Designing a minibinder for a surface-adhesin protein E-like domain

A phenylalanine on a target loop, close in sequence to an arginine, is the landmark of this binding site. The target is a surface-adhesin protein E-like domain-containing protein from Burkholderiaceae, and the binder is a 68-residue miniprotein. All structures and binding outcomes here are computed rather than measured.

Target sequence: MKKFFLLSILLFLAAQPAFAKWVFISKDGQGNSYFYEDTKVVKDPASDLVSSWQMISYVEQMTAPNGQAVYSVLQDISYFCRPGFESYKQFYIGYYSGIDGGGVPVESEDTRNSNWERVIPDTMSELLFDFFCKKI

Starting binder sequence: MEVVEVDAYEESPEVRRLLRRLRRQGLLGPDDRVEAVLDDNSSESYYIVYVLDPDGRVLRRYAIRREA

Predicted starting complex, target first:
Amino acid sequence: MKKFFLLSILLFLAAQPAFAKWVFISKDGQGNSYFYEDTKVVKDPASDLVSSWQMISYVEQMTAPNGQAVYSVLQDISYFCRPGFESYKQFYIGYYSGIDGGGVPVESEDTRNSNWERVIPDTMSELLFDFFCKKI
Amino acid sequence: MEVVEVDAYEESPEVRRLLRRLRRQGLLGPDDRVEAVLDDNSSESYYIVYVLDPDGRVLRRYAIRREA
Repeated sequence: MKKFFLLSILLFLAAQPAFAKWVFISKDGQGNSYFYEDTKVVKDPASDLVSSWQMISYVEQMTAPNGQAVYSVLQDISYFCRPGFESYKQFYIGYYSGIDGGGVPVESEDTRNSNWERVIPDTMSELLFDFFCKKI
Repeated sequence: MEVVEVDAYEESPEVRRLLRRLRRQGLLGPDDRVEAVLDDNSSESYYIVYVLDPDGRVLRRYAIRREA
């Protein structure tokens, strides 16, 4: 039956992931590369938060809290964009052995109980804050 | 200093409007939970609204300015 063949092809195409697209933001002074997932940015006009999934790809090996080797991290971060309250907070971090934040993390942590951190002038936190709150 | 859990749906027209819009947009599912806390600092008050999945993971976050 030719219809079963067409249905199988359609199901196969529908199973393809439509994302996994890291968009480059900048490098830091150590040469590490910062990326975000553009389809997962949350920017609501009623809210003073901008939230995004970010990936850092390290030039040199880093170490997870459990001692395992890491070449990238995935983070869920919110920026508080209100003037005079410029801050950010991490809600999740995943540590990855590869450079691209792919696969299963070697360690991960829910960080919703972390503190809001002040944006510091002339740091990566200011660069990222300006990108999410002002540029996009 | 102290985060206070509140029923923002009952207290805030702004939070009610947000939640209705999120529901219309499919960003708030039937199994999702909503939690809100009041973040009251020296100059401004905010409802921090969390959308959670059934396992308690924070899916989305909003800071809604509290109207006087």

That phenylalanine is target Phe85, and binder loop residues Asn41 and Glu44 rest against it. The binder's fourth strand makes backbone hydrogen bonds with target Ser47 and Asp48, while its Arg61 reaches target Asp76. Each trial alters the baseline, meaning the best binder so far, and is compared with it.

Trial 1. Summary for p.Glu44Asp with p.Tyr46Trp: a large predicted setback. In the baseline, binder Glu44 forms a salt bridge with target Arg82, while binder Tyr46, on the third strand, hydrogen-bonds to target Asp48 and lies against Phe80. The variant has no reliable bound model. A shorter acid may not reach, or a larger ring may not fit, but the effects cannot be separated.

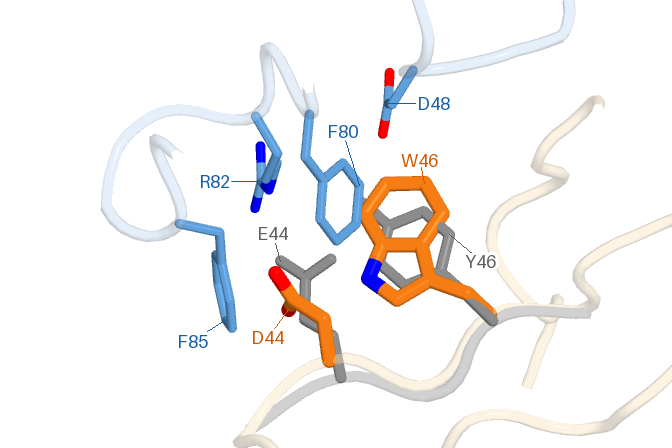
Binder p.Glu44Asp and p.Tyr46Trp are overlaid on the baseline pose, with old side chains gray, new ones orange, and target Asp48, Phe80, Arg82 and Phe85 blue. Here and below, any dashes link polar atoms that lie close in one sampled model; the text follows the consensus of the predictions, so the two can differ.

Trial 2. The predicted affinity of the p.Arg60Trp variant comes out far behind the baseline. Binder Arg60, on the fourth strand, only grazes target Val42, yet with a bulky aromatic there the binder cannot be placed with confidence. So faint a contact does not explain the loss.

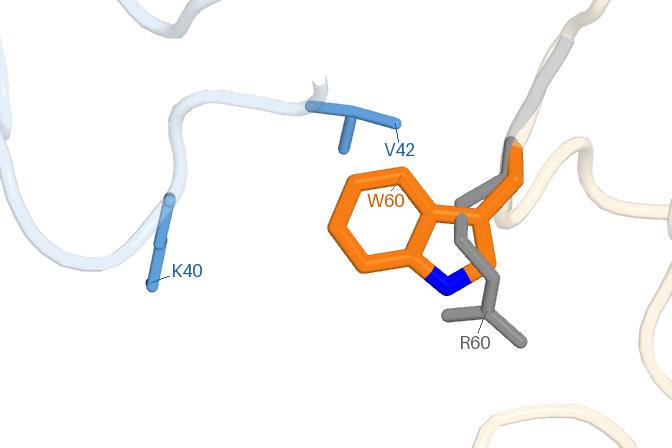
Binder p.Arg60Trp is overlaid on the baseline pose near target Lys40 and Val42.

Trial 3. The outcome of p.Ala63Ser for modelled engagement of the target is a large loss. Binder Ala63 supplies the fourth strand's backbone bonds to target Ser47 and Asp48, and it nestles against Leu49. Serine leaves the pose uncertain, perhaps because its hydroxyl is costly to bury in a snug, nonpolar spot.

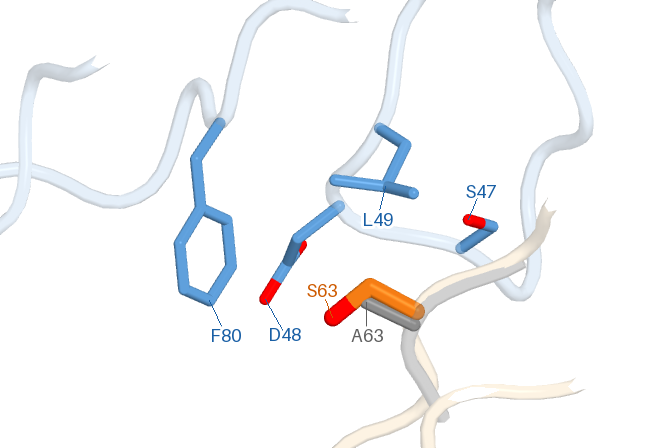
Binder p.Ala63Ser is overlaid on the baseline pose beside target Ser47, Asp48, Leu49 and Phe80.

Trial 4. For p.Arg21Ala with p.Glu44Ser, the prediction is a major setback. Binder Arg21, on the first helix, pairs with target Asp44, as binder Glu44 does with target Arg82. Small neutral side chains can form neither salt bridge, which may be why no convincing complex emerges. Either replacement could be responsible.

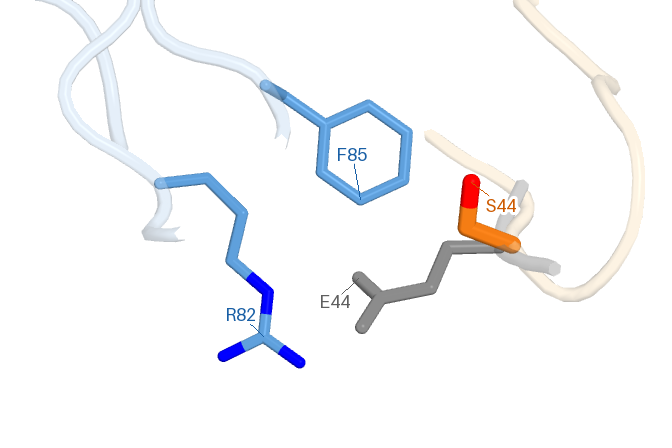
Binder p.Glu44Ser is overlaid on the baseline pose by target Arg82 and Phe85.

Trial 5. Set against the baseline, p.Arg61Gln falls far behind in computed affinity. Binder Arg61 forms a salt bridge with target Asp76, hydrogen-bonds to Ser51 and Ser78, and leans on Phe91. Glutamine is shorter and uncharged, so it probably cannot sustain this network, and the binder has no settled placement.

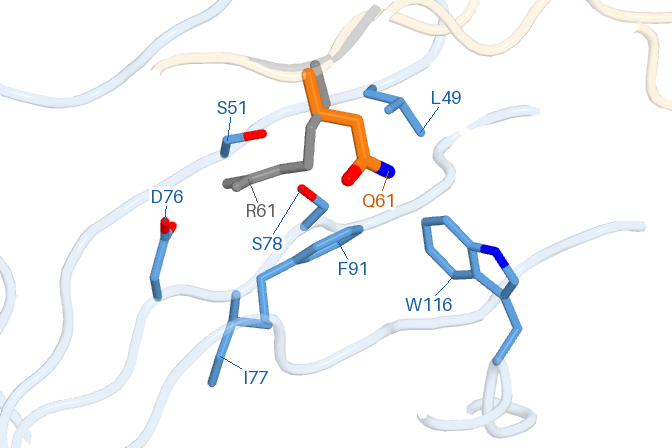
Binder p.Arg61Gln is overlaid on the baseline pose among target Ser51, Asp76, Ser78 and Phe91.

Trial 6. Combining p.Glu44Thr with p.Arg61His brings a large loss in predicted engagement. Threonine removes the charge facing target Arg82, and a short, mostly neutral histidine is a poor partner for target Asp76. No dependable pose is available to show which matters more.

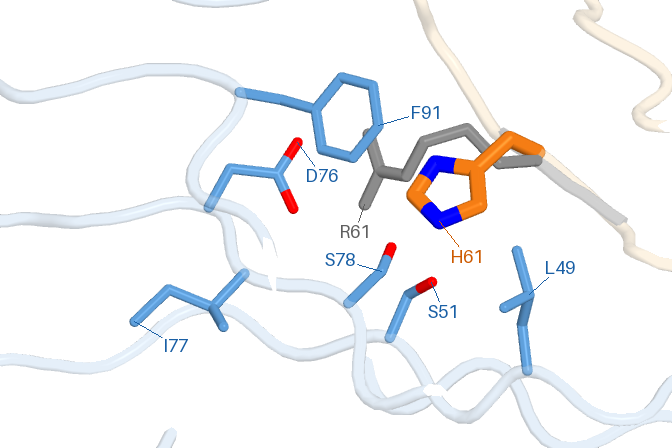
Binder p.Arg61His is overlaid on the baseline pose near target Ser51, Asp76, Ser78 and Phe91.

Trial 7. Summary for p.Arg21Lys: a severe setback in modelled binding. Lysine keeps the positive charge that suits target Asp44, yet the bound arrangement becomes uncertain. Arginine's longer reach and forked tip may matter at this helix position in the starting design.

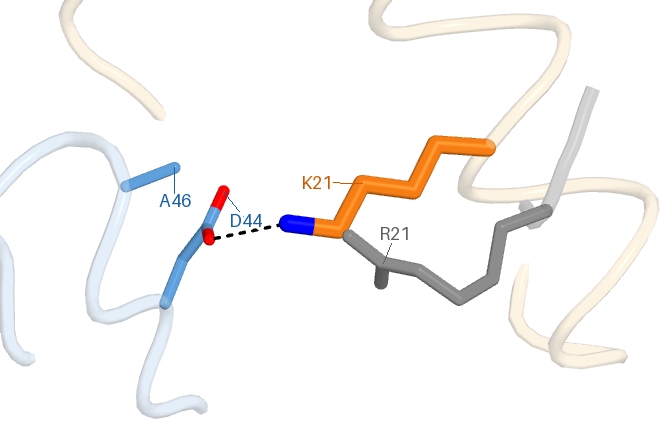
Binder p.Arg21Lys is shown with target Asp44 and Ala46.

Trial 8. The variant carrying p.Asn41Met and p.Arg60Tyr trails far behind the baseline in expected affinity. The original residues touch target Phe85 and, faintly, Val42, while their successors cannot be located reliably. An aromatic at binder position 60 again accompanies a loss, although the methionine may also contribute.

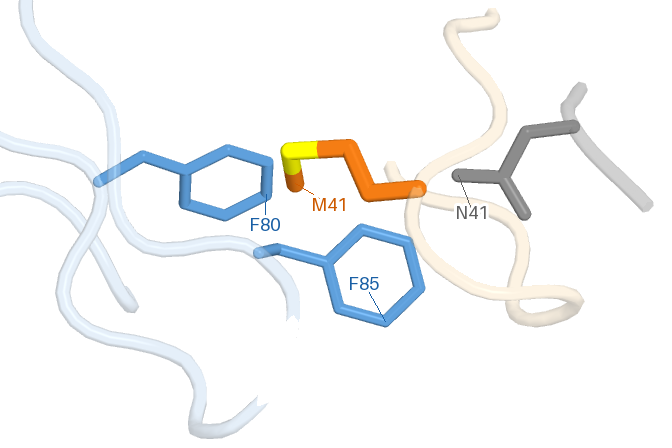
Binder p.Asn41Met is overlaid on the baseline pose beside target Phe80 and Phe85.

Trial 9. The outcome of p.Glu44Leu is a large loss in computed engagement. Leucine could in principle cover target Phe85, but it cannot pair with Arg82, and no credible complex results. With this loop position changed alone, the likely lesson is that a greasy side chain cannot stand in for glutamate's charge.

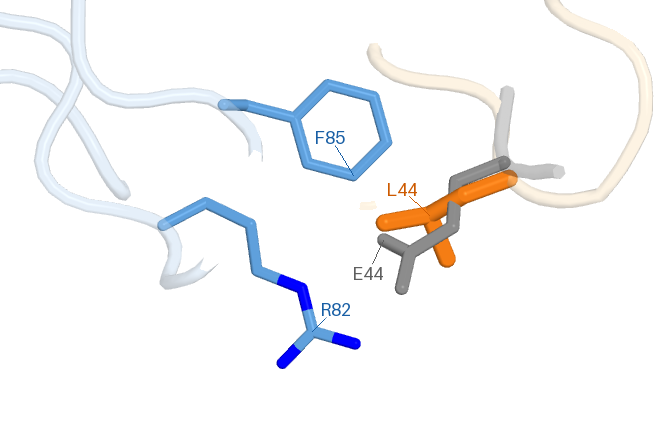
Binder p.Glu44Leu is overlaid on the baseline pose next to target Arg82 and Phe85.

Trial 10. For p.Arg61Glu, the prediction is a large setback. The replacement puts an acid where the binder faces target Asp76, plausibly turning attraction into repulsion. The pose is unresolved, and the starting design remains the baseline.

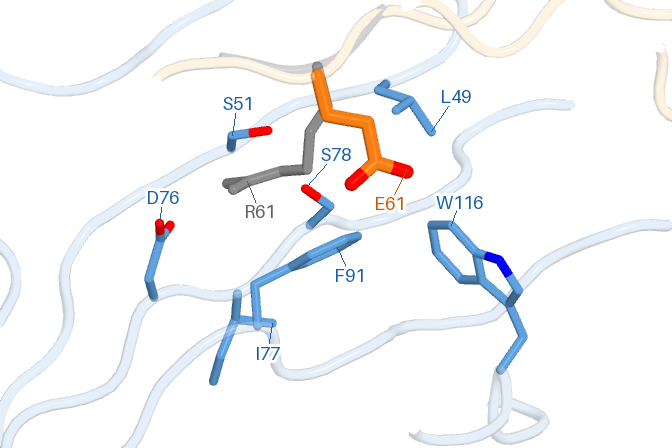
Binder p.Arg61Glu is overlaid on the baseline pose facing target Ser51, Asp76, Ser78 and Phe91.

Trial 11. The predicted affinity of the variant with p.Asp40Ser and p.Gly56Glu comes out far ahead. On the binder's second strand, Asp40 has no consistent partner, whereas Ser40 brushes target Phe85. In a binder loop, Glu56 keeps the backbone hydrogen bond that glycine makes with target Arg112. Elsewhere, binder Asp39 and Tyr46 settle against target Phe85, and binder Tyr50 gains a hydrogen bond to target Trp116. Removing a charge near an aromatic ring may help, as may adding an acid near Arg112, but neither is tested alone. Both replacements enter the baseline.

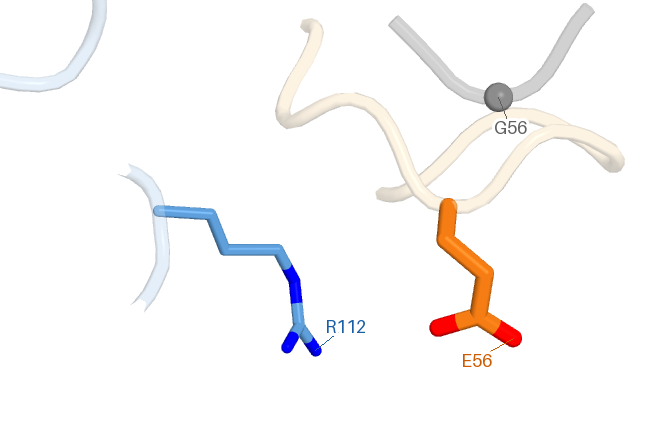
Binder p.Gly56Glu is shown with target Arg112.

Trial 12. The outcome of p.Asp39Leu for modelled engagement is an improvement. Aspartate at this second-strand position touches only target Phe85, while leucine reaches Phe80, Phe85 and Trp116. A nonpolar side chain probably suits this aromatic cluster better than a charge that prefers water. Binder Asn41 gains a hydrogen bond to the backbone of target Gly84, and binder Glu35 now lies against target Arg112. The gain comes even though binder Arg33 nears the like-charged Arg112, binder Arg21 loses its bridge to target Asp44, and binder Tyr46 lets go of target Asp48. Leu39 is carried forward.

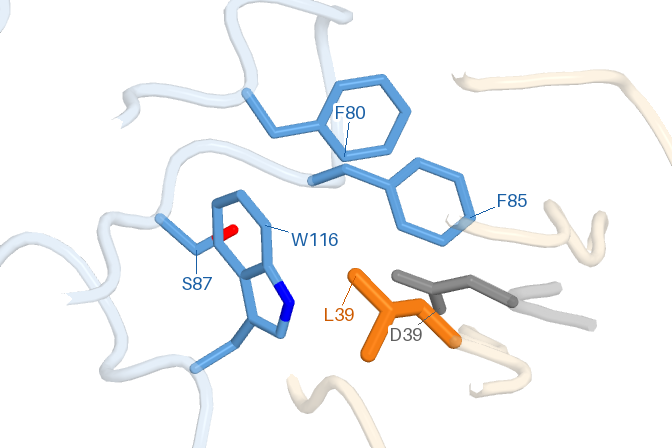
Binder p.Asp39Leu is shown with target Phe80, Phe85, Ser87 and Trp116.

Trial 13. Summary for p.Met1Phe with p.Glu35Asp: a predicted setback. At the binder's N-terminus, methionine merely skims target Arg118, whereas phenylalanine rests on Phe85, Ser87 and Arg118 and adds a backbone hydrogen bond to that arginine. On the second strand, binder Asp35 keeps the salt bridge to target Arg112 but lacks glutamate's packing against it. The bond from binder Asn41 to target Gly84 disappears, as does the close approach of binder Arg33 to Arg112. The lost packing and hydrogen bond may outweigh the gains, though neither replacement can be singled out.

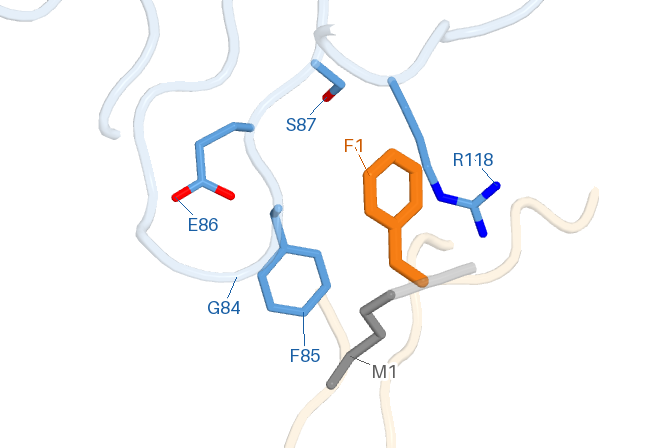
Binder p.Met1Phe is shown with the baseline overlaid on the new pose, near target Phe85, Ser87 and Arg118.

Trial 14. With p.Arg61Phe and p.Ala63Val, computed affinity falls far behind the baseline. Binder Phe61 lies against target Leu49 and Phe91 but gives up arginine's links to Asp76 and Ser78. Binder Val63 touches target Ser47, Leu49 and Phe80 as alanine does, but loses the backbone bond to Ser47. Farther away, binder Glu44 loses its bridge to target Arg82, and binder Glu35 its packing against target Arg112. Nonpolar contact seems a poor trade for these polar links, although each replacement's share is unknown.

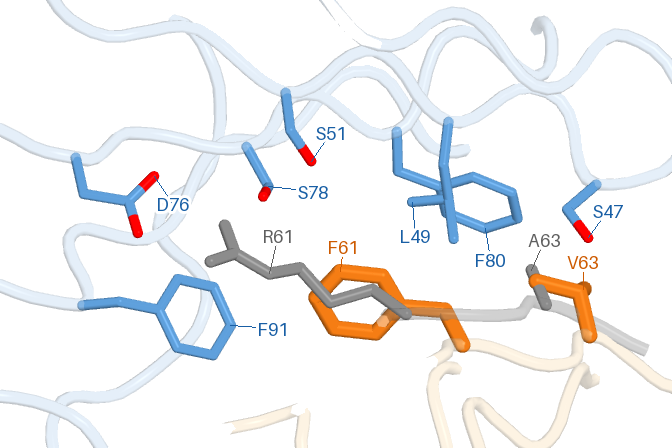
Binder p.Arg61Phe and p.Ala63Val are shown with target Ser47, Leu49, Asp76, Ser78, Phe80 and Phe91.

Trial 15. The effect of p.Ser45Phe on predicted engagement is a large loss. Binder Ser45, on the third strand, makes only glancing contact with target Phe85, and the variant yields no trustworthy pose. A large ring may crowd this spot or disturb binder Glu44 and Tyr46 on either side.

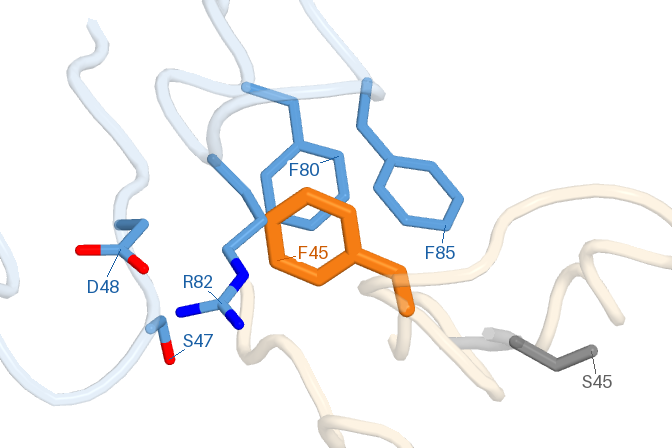
Binder p.Ser45Phe is overlaid on the baseline pose near target Asp48, Phe80, Arg82 and Phe85.

Trial 16. Summary for p.Tyr62Lys: a roughly neutral change in predicted binding. In the baseline, binder Tyr62 on the fourth strand lightly touches target Asp44, Ser47 and Leu49. Lysine forms a salt bridge with Asp44, but the attraction may only just repay the cost of shedding water. The baseline keeps its tyrosine.

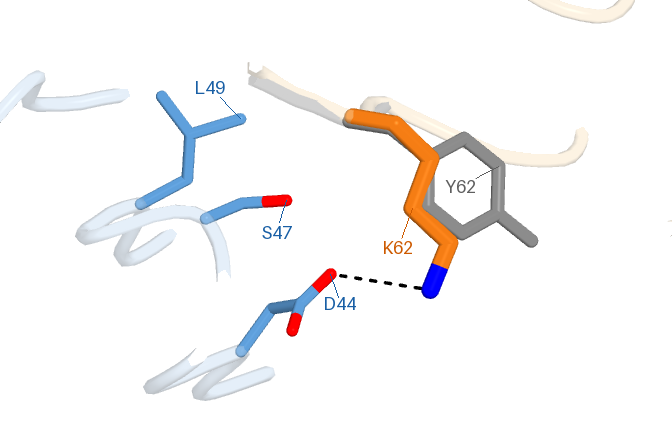
Binder p.Tyr62Lys is shown with target Asp44, Ser47 and Leu49.

Trial 17. The expected affinity of the p.Arg61Ser variant comes out behind the baseline. Serine loses the bonds to target Asp76 and Ser78 and only grazes Asp44, Leu49 and Phe91. As in trial 14, binder Glu44 parts from target Arg82, and binder Glu35 no longer lies against target Arg112. This suggests that Arg61 helps position the whole binder.

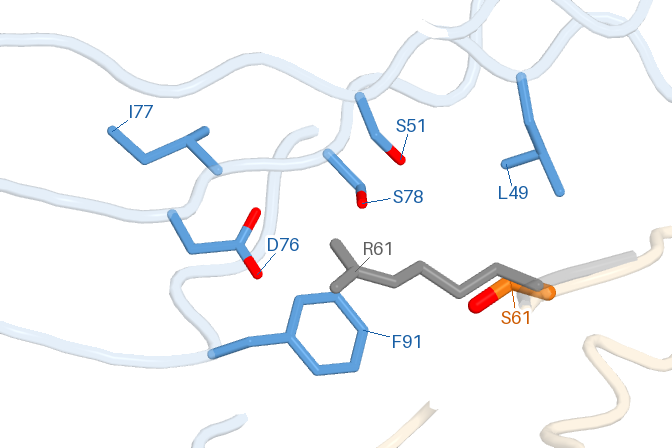
Binder p.Arg61Ser is shown with target Leu49, Asp76, Ser78 and Phe91.

The best design overall is the trial 12 variant, which carries p.Asp39Leu, p.Asp40Ser and p.Gly56Glu. It ranks far above the start in predicted binding, and its interface is modelled with confidence.

Final binder sequence: MEVVEVDAYEESPEVRRLLRRLRRQGLLGPDDRVEAVLLSNSSESYYIVYVLDPDERVLRRYAIRREA

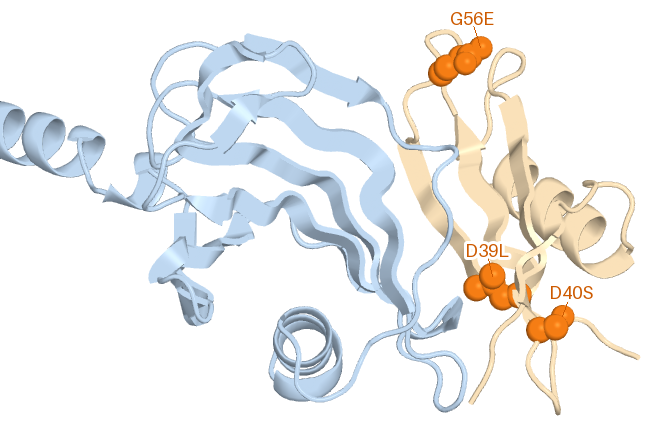
The final complex shows the target in pale blue and the binder in pale orange, with binder Leu39, Ser40 and Glu56 as orange spheres.

The predictions favor nonpolar cover for the target's aromatic cluster of Phe80, Phe85 and Trp116, supplied by binder Leu39, Tyr46 and Ile48. Binder Tyr50 and Val58 extend that cover to target Phe91. Around it, the predictions favor long, complementary charges: binder Arg61 for target Asp76, and binder Glu44 for target Arg82. In the best design, binder Glu35 and Glu56 also form salt bridges with target Arg112, though the benefit of Glu56 is seen only together with Ser40. Small residues suit binder position 45 and position 63, where alanine makes a backbone bond to target Ser47.

The models argue against an acid at binder position 39, against giving up Arg61 or Glu44, and against large rings at positions 45 and 60. Binder Arg21 appears important in the starting design, but the best design does without its salt bridge, and a new bridge to target Asp44 from binder position 62 brings no clear predicted gain.